The target is a DUF1330 domain-containing protein from Reichenbachiella sp., and the sequence used may be just one domain of it. The site in question combines a helix with neighbouring strands and a short loop. All structures and binding effects described here are computed, and none is measured.

Target sequence: MEKVILVVLATINPLEKEAANHYMTQANEMFKSVGAKPLYKYPLEKQFIGKLNIQMTAAIEFPNQKSFDAVFESEAYQQLIPDREKGFSFLNAYISKPAAK

Starting binder, a 66-residue minibinder: SRPMSPEEIRRELRFMVRLFLNFMGEMFDDIEEAARQFRRFARQFGITDPAEIELAVEILREMMAQ

Computed backbone of the complex, before any changes:
């Protein structure tokens, strides 16, 4: 089964740091529970090119599409969406796959 | 706009350490590696005073030892 890569670019809302912390704690536990693992996580030190202020990036590898869907279609994840929207002034997530080899 | 009390400073540092660990804590093999990386990224988590950074590292060690 082909792995699924989730790539996230985010900036924390400084007025809602508790919501951001709650979302990250719970989301990371859900990722771990289905065997997902981080490929990289970086705080971004400074903007080199562009206008969008992004503070952090991560890539999470899920074992297969089924494990990805088990998290993001779950009731538990849906209940986190308000904290995600409140805790991050910006958050984009992209779905990709491992490079062919 | 009064200066923060020692208790308020420690509470804020604890929160910032928790934020760091929630974001990338699982990337580190042990507490001392996490401490080294926290020092490198402290500015991005809002901590610039060297004395506060070392207090935050102490807090980080306490949290990870639990």
């Amino acid at each position: 089964m082909e792995k699924v890569i989730l790539v996230v670019l985010a900036t924390i809302n400084p007025l809602e740091k508790e919501a951001a912390n709650h979302y990250m704690t719970q989301a990371n536990e859900m990722f771990k529970s289905v065997g997902a693992k981080p490929l990289y996580k970086y705080p971004l030190e400074k903007q080199f090119i562009g206008k969008l202020n992004i503070q952090m990036t991560a890539a999470i590898e899920f074992p297969n599409q089924k494990s990805f869907d088990a998290v993001f279609e779950s009731e538990a994840y849906q209940q986190l969406i308000p904290d995600r929207e409140k805790g991050f002034s910006f958050l984009n997530a992209y779905i990709s796959k491992p490079a062919a080899k | 706009s009064r200066p923060m009390s020692p208790e308020e400073i420690r509470r804020e540092l604890r929160f910032m350490v928790r934020l760091f660990l929630n974001f990338m804590g699982e990337m580190f093999d042990d507490i001392e590696e996490a401490a080294r990386q926290f020092r490198r990224f402290a500015r991005q988590f809002g901590i610039t005073d060297p004395a506060e950074i070392e207090l935050a590292v102490e807090i980080l060690r306490e949290m990870m030892a639990q």

Each round mutates the template, the best design so far, and is compared with it. Residues belong to the binder unless marked as the target's.

## Round 1: E12K and M27R

The variant carrying E12K in helix 1 and M27R in the following loop is predicted to bind less favorably than the template. Both mutations add positive charge, but neither this variant nor the starting binder settles into a reliable pose, so contacts cannot explain the loss. The template stays.

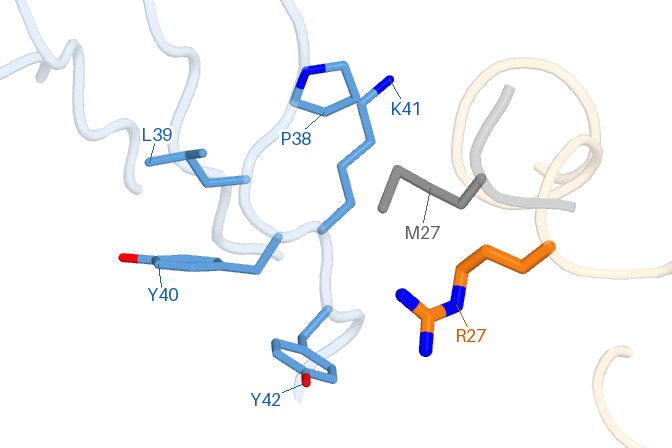
M27R is shown near target P38, L39, Y40, K41 and Y42, with the old side chain gray, the new one orange and target residues blue. Throughout, dashed lines are the polar contacts of just the one model drawn; some don't hold up in repeat predictions, and the text doesn't count them.

## Round 2: E12F

Introducing E12F leaves predicted affinity about unchanged. An aromatic ring replaces the acid, but the binder's placement remains uncertain, so this says little about what position 12 prefers. The mutation is dropped.

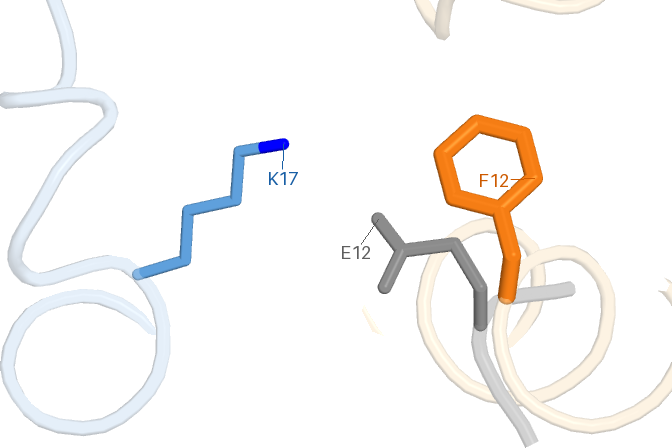
E12F is shown with target K17.

## Round 3: F15G

With F15G, predicted binding is greatly enhanced. A credible pose now appears, in which the backbone of G15, in helix 1, hydrogen bonds to target N21. Removing the ring may let the helix settle against the target, although without a reliable earlier pose the cause is uncertain. This variant becomes the template.

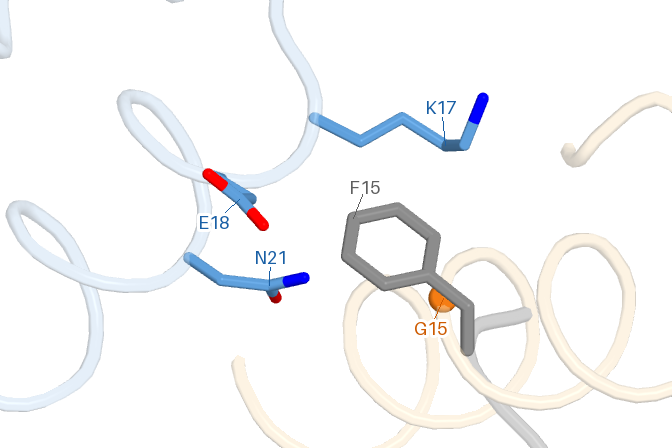
F15G is shown with target K17, E18 and N21.

## Round 4: Q44A

The Q44A variant is predicted to bind about as favorably as the template. Q44, in helix 2, rests against target E45 and hydrogen bonds to its backbone. Alanine loses that bond but keeps the packing and adds a backbone hydrogen bond to target Q55. Elsewhere, F41 reaches target E45 while M27 leaves target K41. The exchanges appear to cancel, and the template stays.

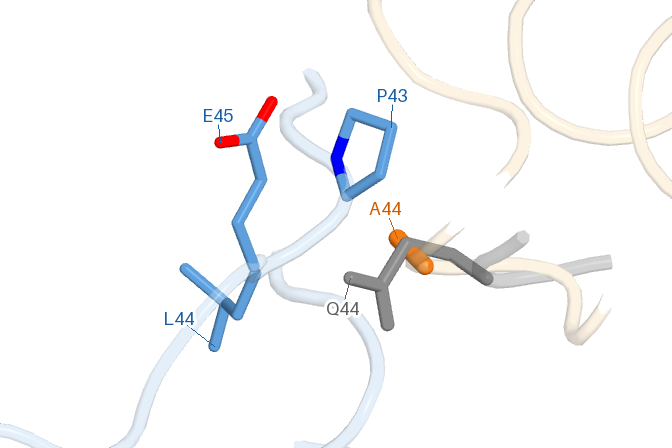
Q44A is shown with target P43, L44 and E45.

## Round 5: E26D

Introducing E26D increases predicted affinity. The loop glutamate packs against target P38 and forms a salt bridge with target K41, and aspartate keeps only the bridge. The shorter acid may hold that charge pair with less flexibility to give up, though the contacts alone do not explain the gain. D26 is carried forward.

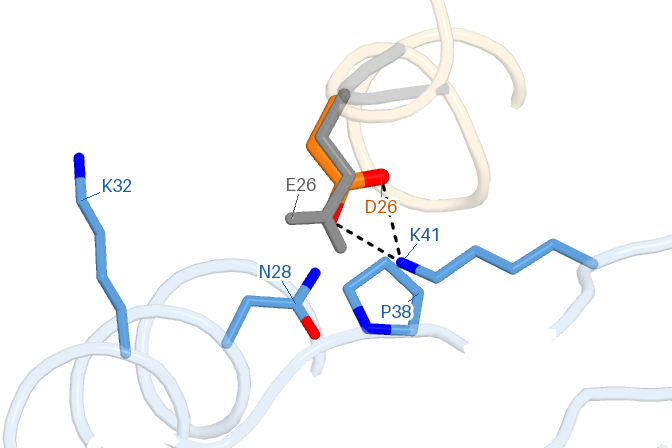
E26D is shown with target N28, K32, P38 and K41.

## Round 6: G15W and N22A

With G15W and N22A, computed binding is enhanced. Where glycine only grazes the target helix, tryptophan lies against target K17, E18 and N21, so position 15 can hold a large ring after all. A22 gives up the asparagine's hydrogen bonds to target N21 and T25, but retains packing on target M24 and a backbone bond to target N28.

L19, F23 and M27 gain packing on target A20, M24 and Y40, respectively, while a few other contacts lapse. Broader nonpolar contact plausibly outweighs the lost hydrogen bonds, but neither mutation can be credited alone. Both enter the template.

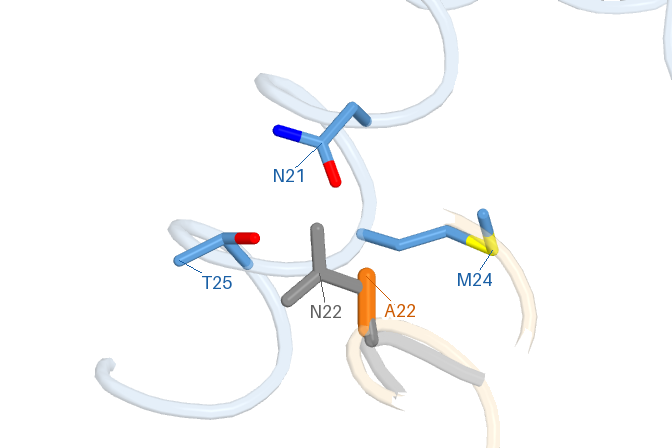
N22A is shown with target N21, M24 and T25.

## Round 7: L19Q and F45Y

The L19Q and F45Y variant is predicted to bind less favorably than the template. L19 nestles among target I12, K17, A20 and N21, whereas glutamine touches only I12. In helix 2, F45 packs on target Q55, but tyrosine finds no stable partner. Salt bridges from E12 to target K17 and from R40 to target E45 also disappear. Either added polar group could be disrupting the packing, and neither mutation is kept.

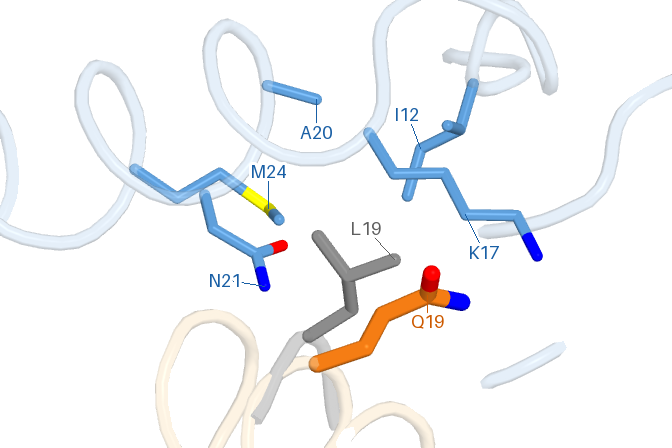
L19Q is shown with target I12, K17, A20, N21 and M24.

## Round 8: M27W

Introducing M27W decreases predicted affinity. Tryptophan meets the same target residues as methionine, P38, Y40 and K41, but F23 loses contact with target M24. The rigid ring may fit this strand surface less easily than a flexible chain, shifting the nearby helix. M27 stays.

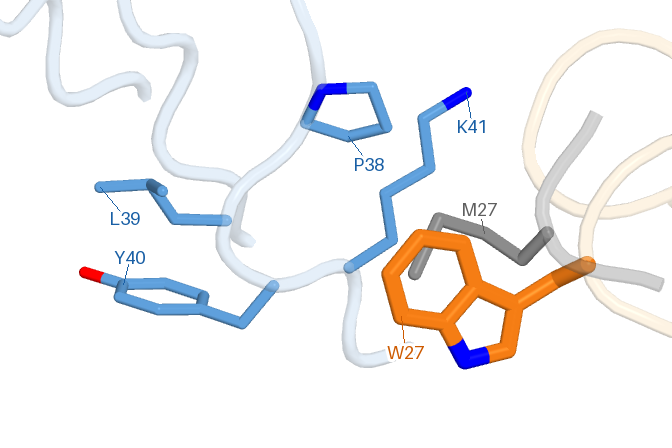
M27W is shown with target P38, L39, Y40 and K41.

## Round 9: L19Q and F23Y

With L19Q and F23Y, modelled binding is diminished. Y23 retains the phenylalanine's contacts with target M24, K41, Y42, P43 and M56, and adds hydrogen bonds to the backbone of target Y42 and T57. Q19 loses target K17 and A20, W15 leaves target N21, and the E12 and R40 salt bridges break again.

L19Q is common to this round and round 7, making it the likelier culprit, but it is not tested alone. Burying the tyrosine hydroxyl could also carry a cost. The template stays.

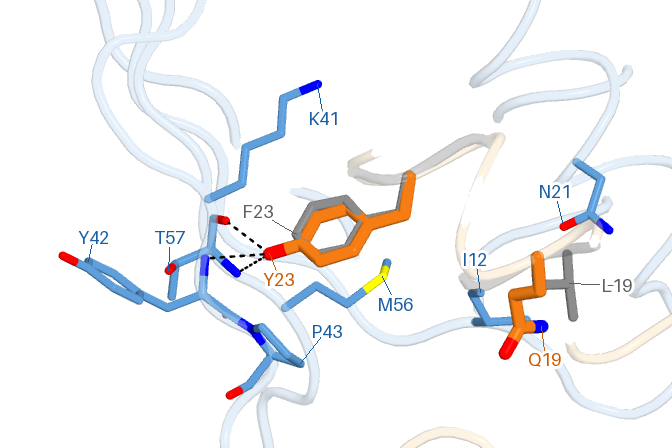
F23Y and L19Q are shown with target I12, N21, K41, Y42, P43, M56 and T57.

## Round 10: P3S and A22G

The variant with P3S and A22G is predicted to bind about as favorably as the template. Position 3 makes no lasting target contact as either residue. G22 keeps the backbone bond to target N28 but no longer packs on target M24, and L19, R40 and Q44 also shed contacts. The alanine methyl seems to contribute little, yet nothing is gained, and both mutations are dropped.

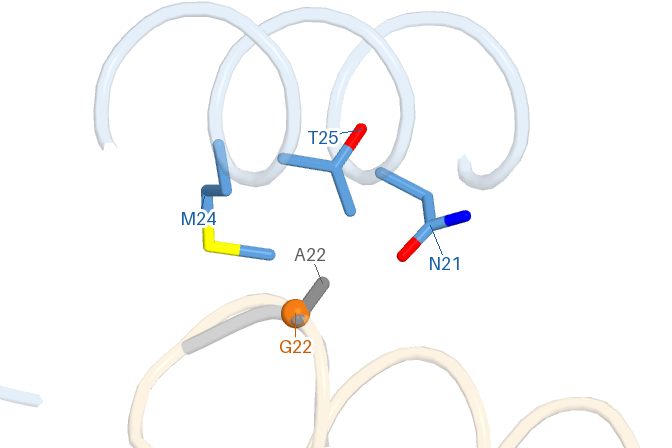
A22G is shown with target N21, M24 and T25.

## Round 11: Q44A and F45M

Introducing Q44A and F45M increases predicted affinity. Position 44 trades its packing and hydrogen bond at target L44 for contact with target Q55. M45 still meets target Q55 and also reaches target I12, a good nonpolar partner for its flexible chain. R43 gains a salt bridge to target E45, and R40 picks up target P43 as F23 loses it.

Q44A alone is neutral in round 4, which hints at a role for methionine, but that test uses an earlier template. Both mutations are carried forward.

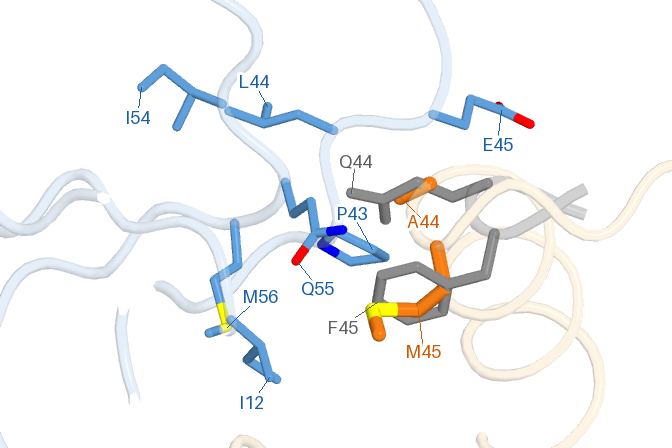
Q44A and F45M are shown with target I12, P43, L44, E45, I54, Q55 and M56.

## Round 12: E12Q

With E12Q, predicted binding is essentially preserved. The salt bridge to target K17 becomes a hydrogen bond, suggesting that a negative charge is not needed here. The template keeps E12.

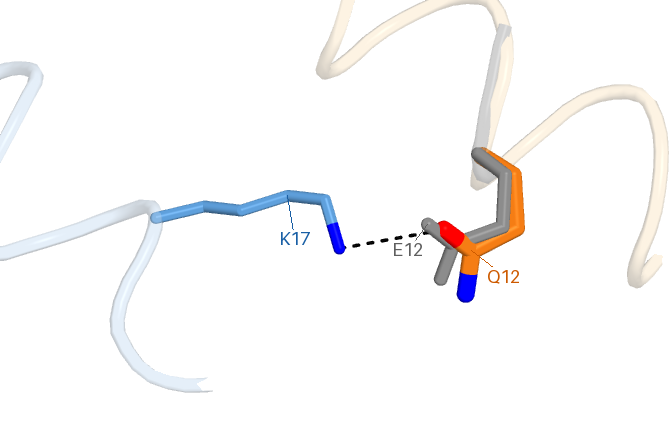
E12Q is shown with target K17.

## Round 13: F23K

The F23K variant is predicted to bind far less favorably than the template. F23 sits among target M24, K41, Y42 and M56, with a backbone hydrogen bond to target K41. With lysine, the binder no longer docks reliably. Losing the ring and placing a charge in this largely nonpolar patch probably removes a central anchor. F23 stays.

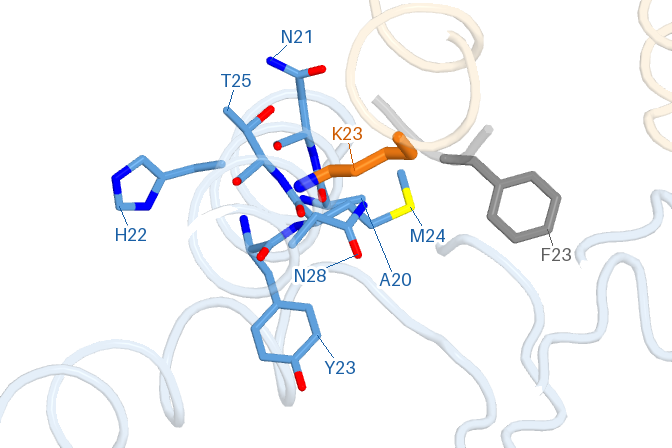
F23K, with the variant laid onto the earlier design's pose, is shown with target A20, N21, H22, Y23, M24, T25 and N28.

## Round 14: E12Y and A42L

Introducing E12Y and A42L increases computed affinity. Tyrosine replaces the salt bridge to target K17 with packing against it, and M16 now touches the same lysine, whose long hydrocarbon stem suits nonpolar neighbours. Position 42 has no persistent target contact before or after, though leucine could act through the binder's own fold. Their contributions cannot be separated, and both join the template.

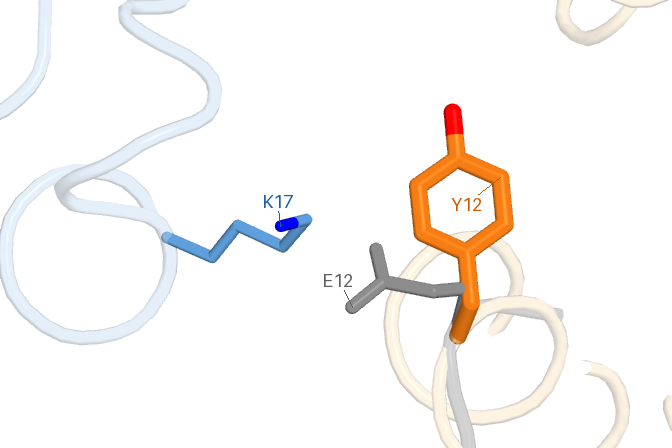
E12Y is shown with target K17.

## Round 15: Y12W and D26W

With Y12W and D26W, predicted binding is diminished. W12 loses the tyrosine's hold on target K17. W26 exchanges the salt bridge to target K41 for broad packing on target N28, F31, K32, A36, K37, P38, K41 and I60. F23 regains target P43, while M27 leaves target Y40. The added surface apparently fails to make up for the losses, though either mutation could be responsible. Neither is kept.

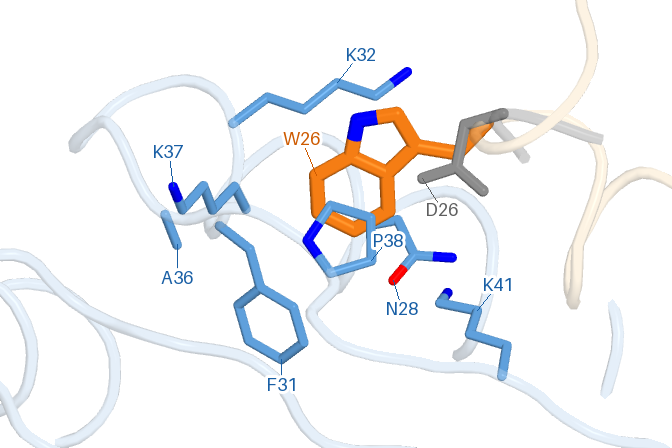
D26W is shown with target N28, F31, K32, A36, K37, P38 and K41.

## Round 16: A51D

The A51D variant is expected to bind about as favorably as the template. Position 51 lies in helix 3, and neither side chain engages the target, which fits the neutral result. The template stays.

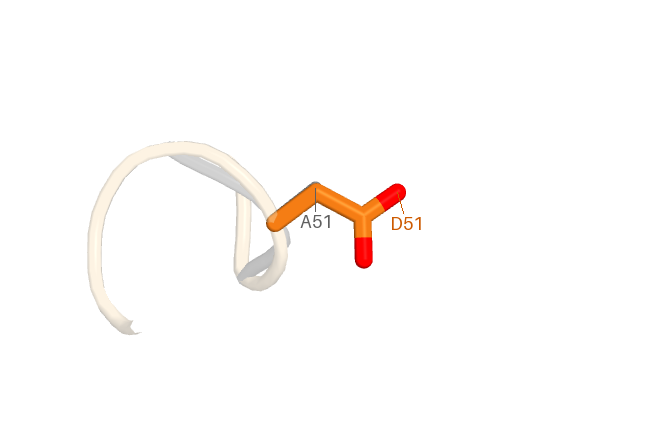
A51D is shown with no target residue close enough to be drawn.

## What the predictions favor

The best design is the template from round 14, carrying E12Y, F15W, N22A, E26D, A42L, Q44A and F45M. It has a confidently modelled interface and is predicted to bind far better than the start.

Final binder: SRPMSPEEIRRYLRWMVRLFLAFMGDMFDDIEEAARQFRRFLRAMGITDPAEIELAVEILREMMAQ

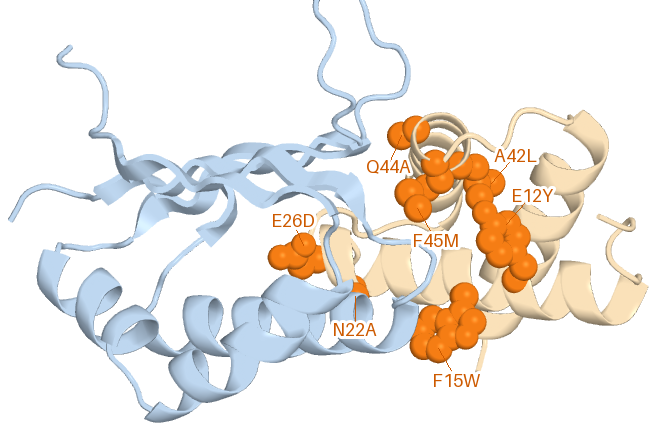
The whole final complex is shown with the target pale blue, the binder pale orange and the side chains that differ from the start as orange spheres.

The predictions favor a mostly nonpolar helix 1 face, anchored by F23 among target M24, K41, Y42 and M56. Leucine at 19 fits between target I12 and the target helix, while Y12, W15 and M16 gather around target K17. A small residue suffices at 22, where the backbone bonds to target N28.

In the loop, the models prefer a short acid at 26 to pair with target K41, and methionine at 27 against target P38, Y40 and K41. In helix 2, they favor A44 together with M45, covering target P43, L44, Q55 and I12, alongside R43 paired with target E45.

The clearest things to avoid are lysine at 23, tryptophan at 27 and the original phenylalanine at 15, at least in the starting sequence. Glutamine at 19, tyrosine at 23 or 45, tryptophan at 12 or 26, and K12 with R27 are also suspect, though each appears only in a paired mutation. Extra hydrogen bonds or a wider footprint do not ensure better predicted binding when they come at the expense of the existing packing and the salt bridge to target K41.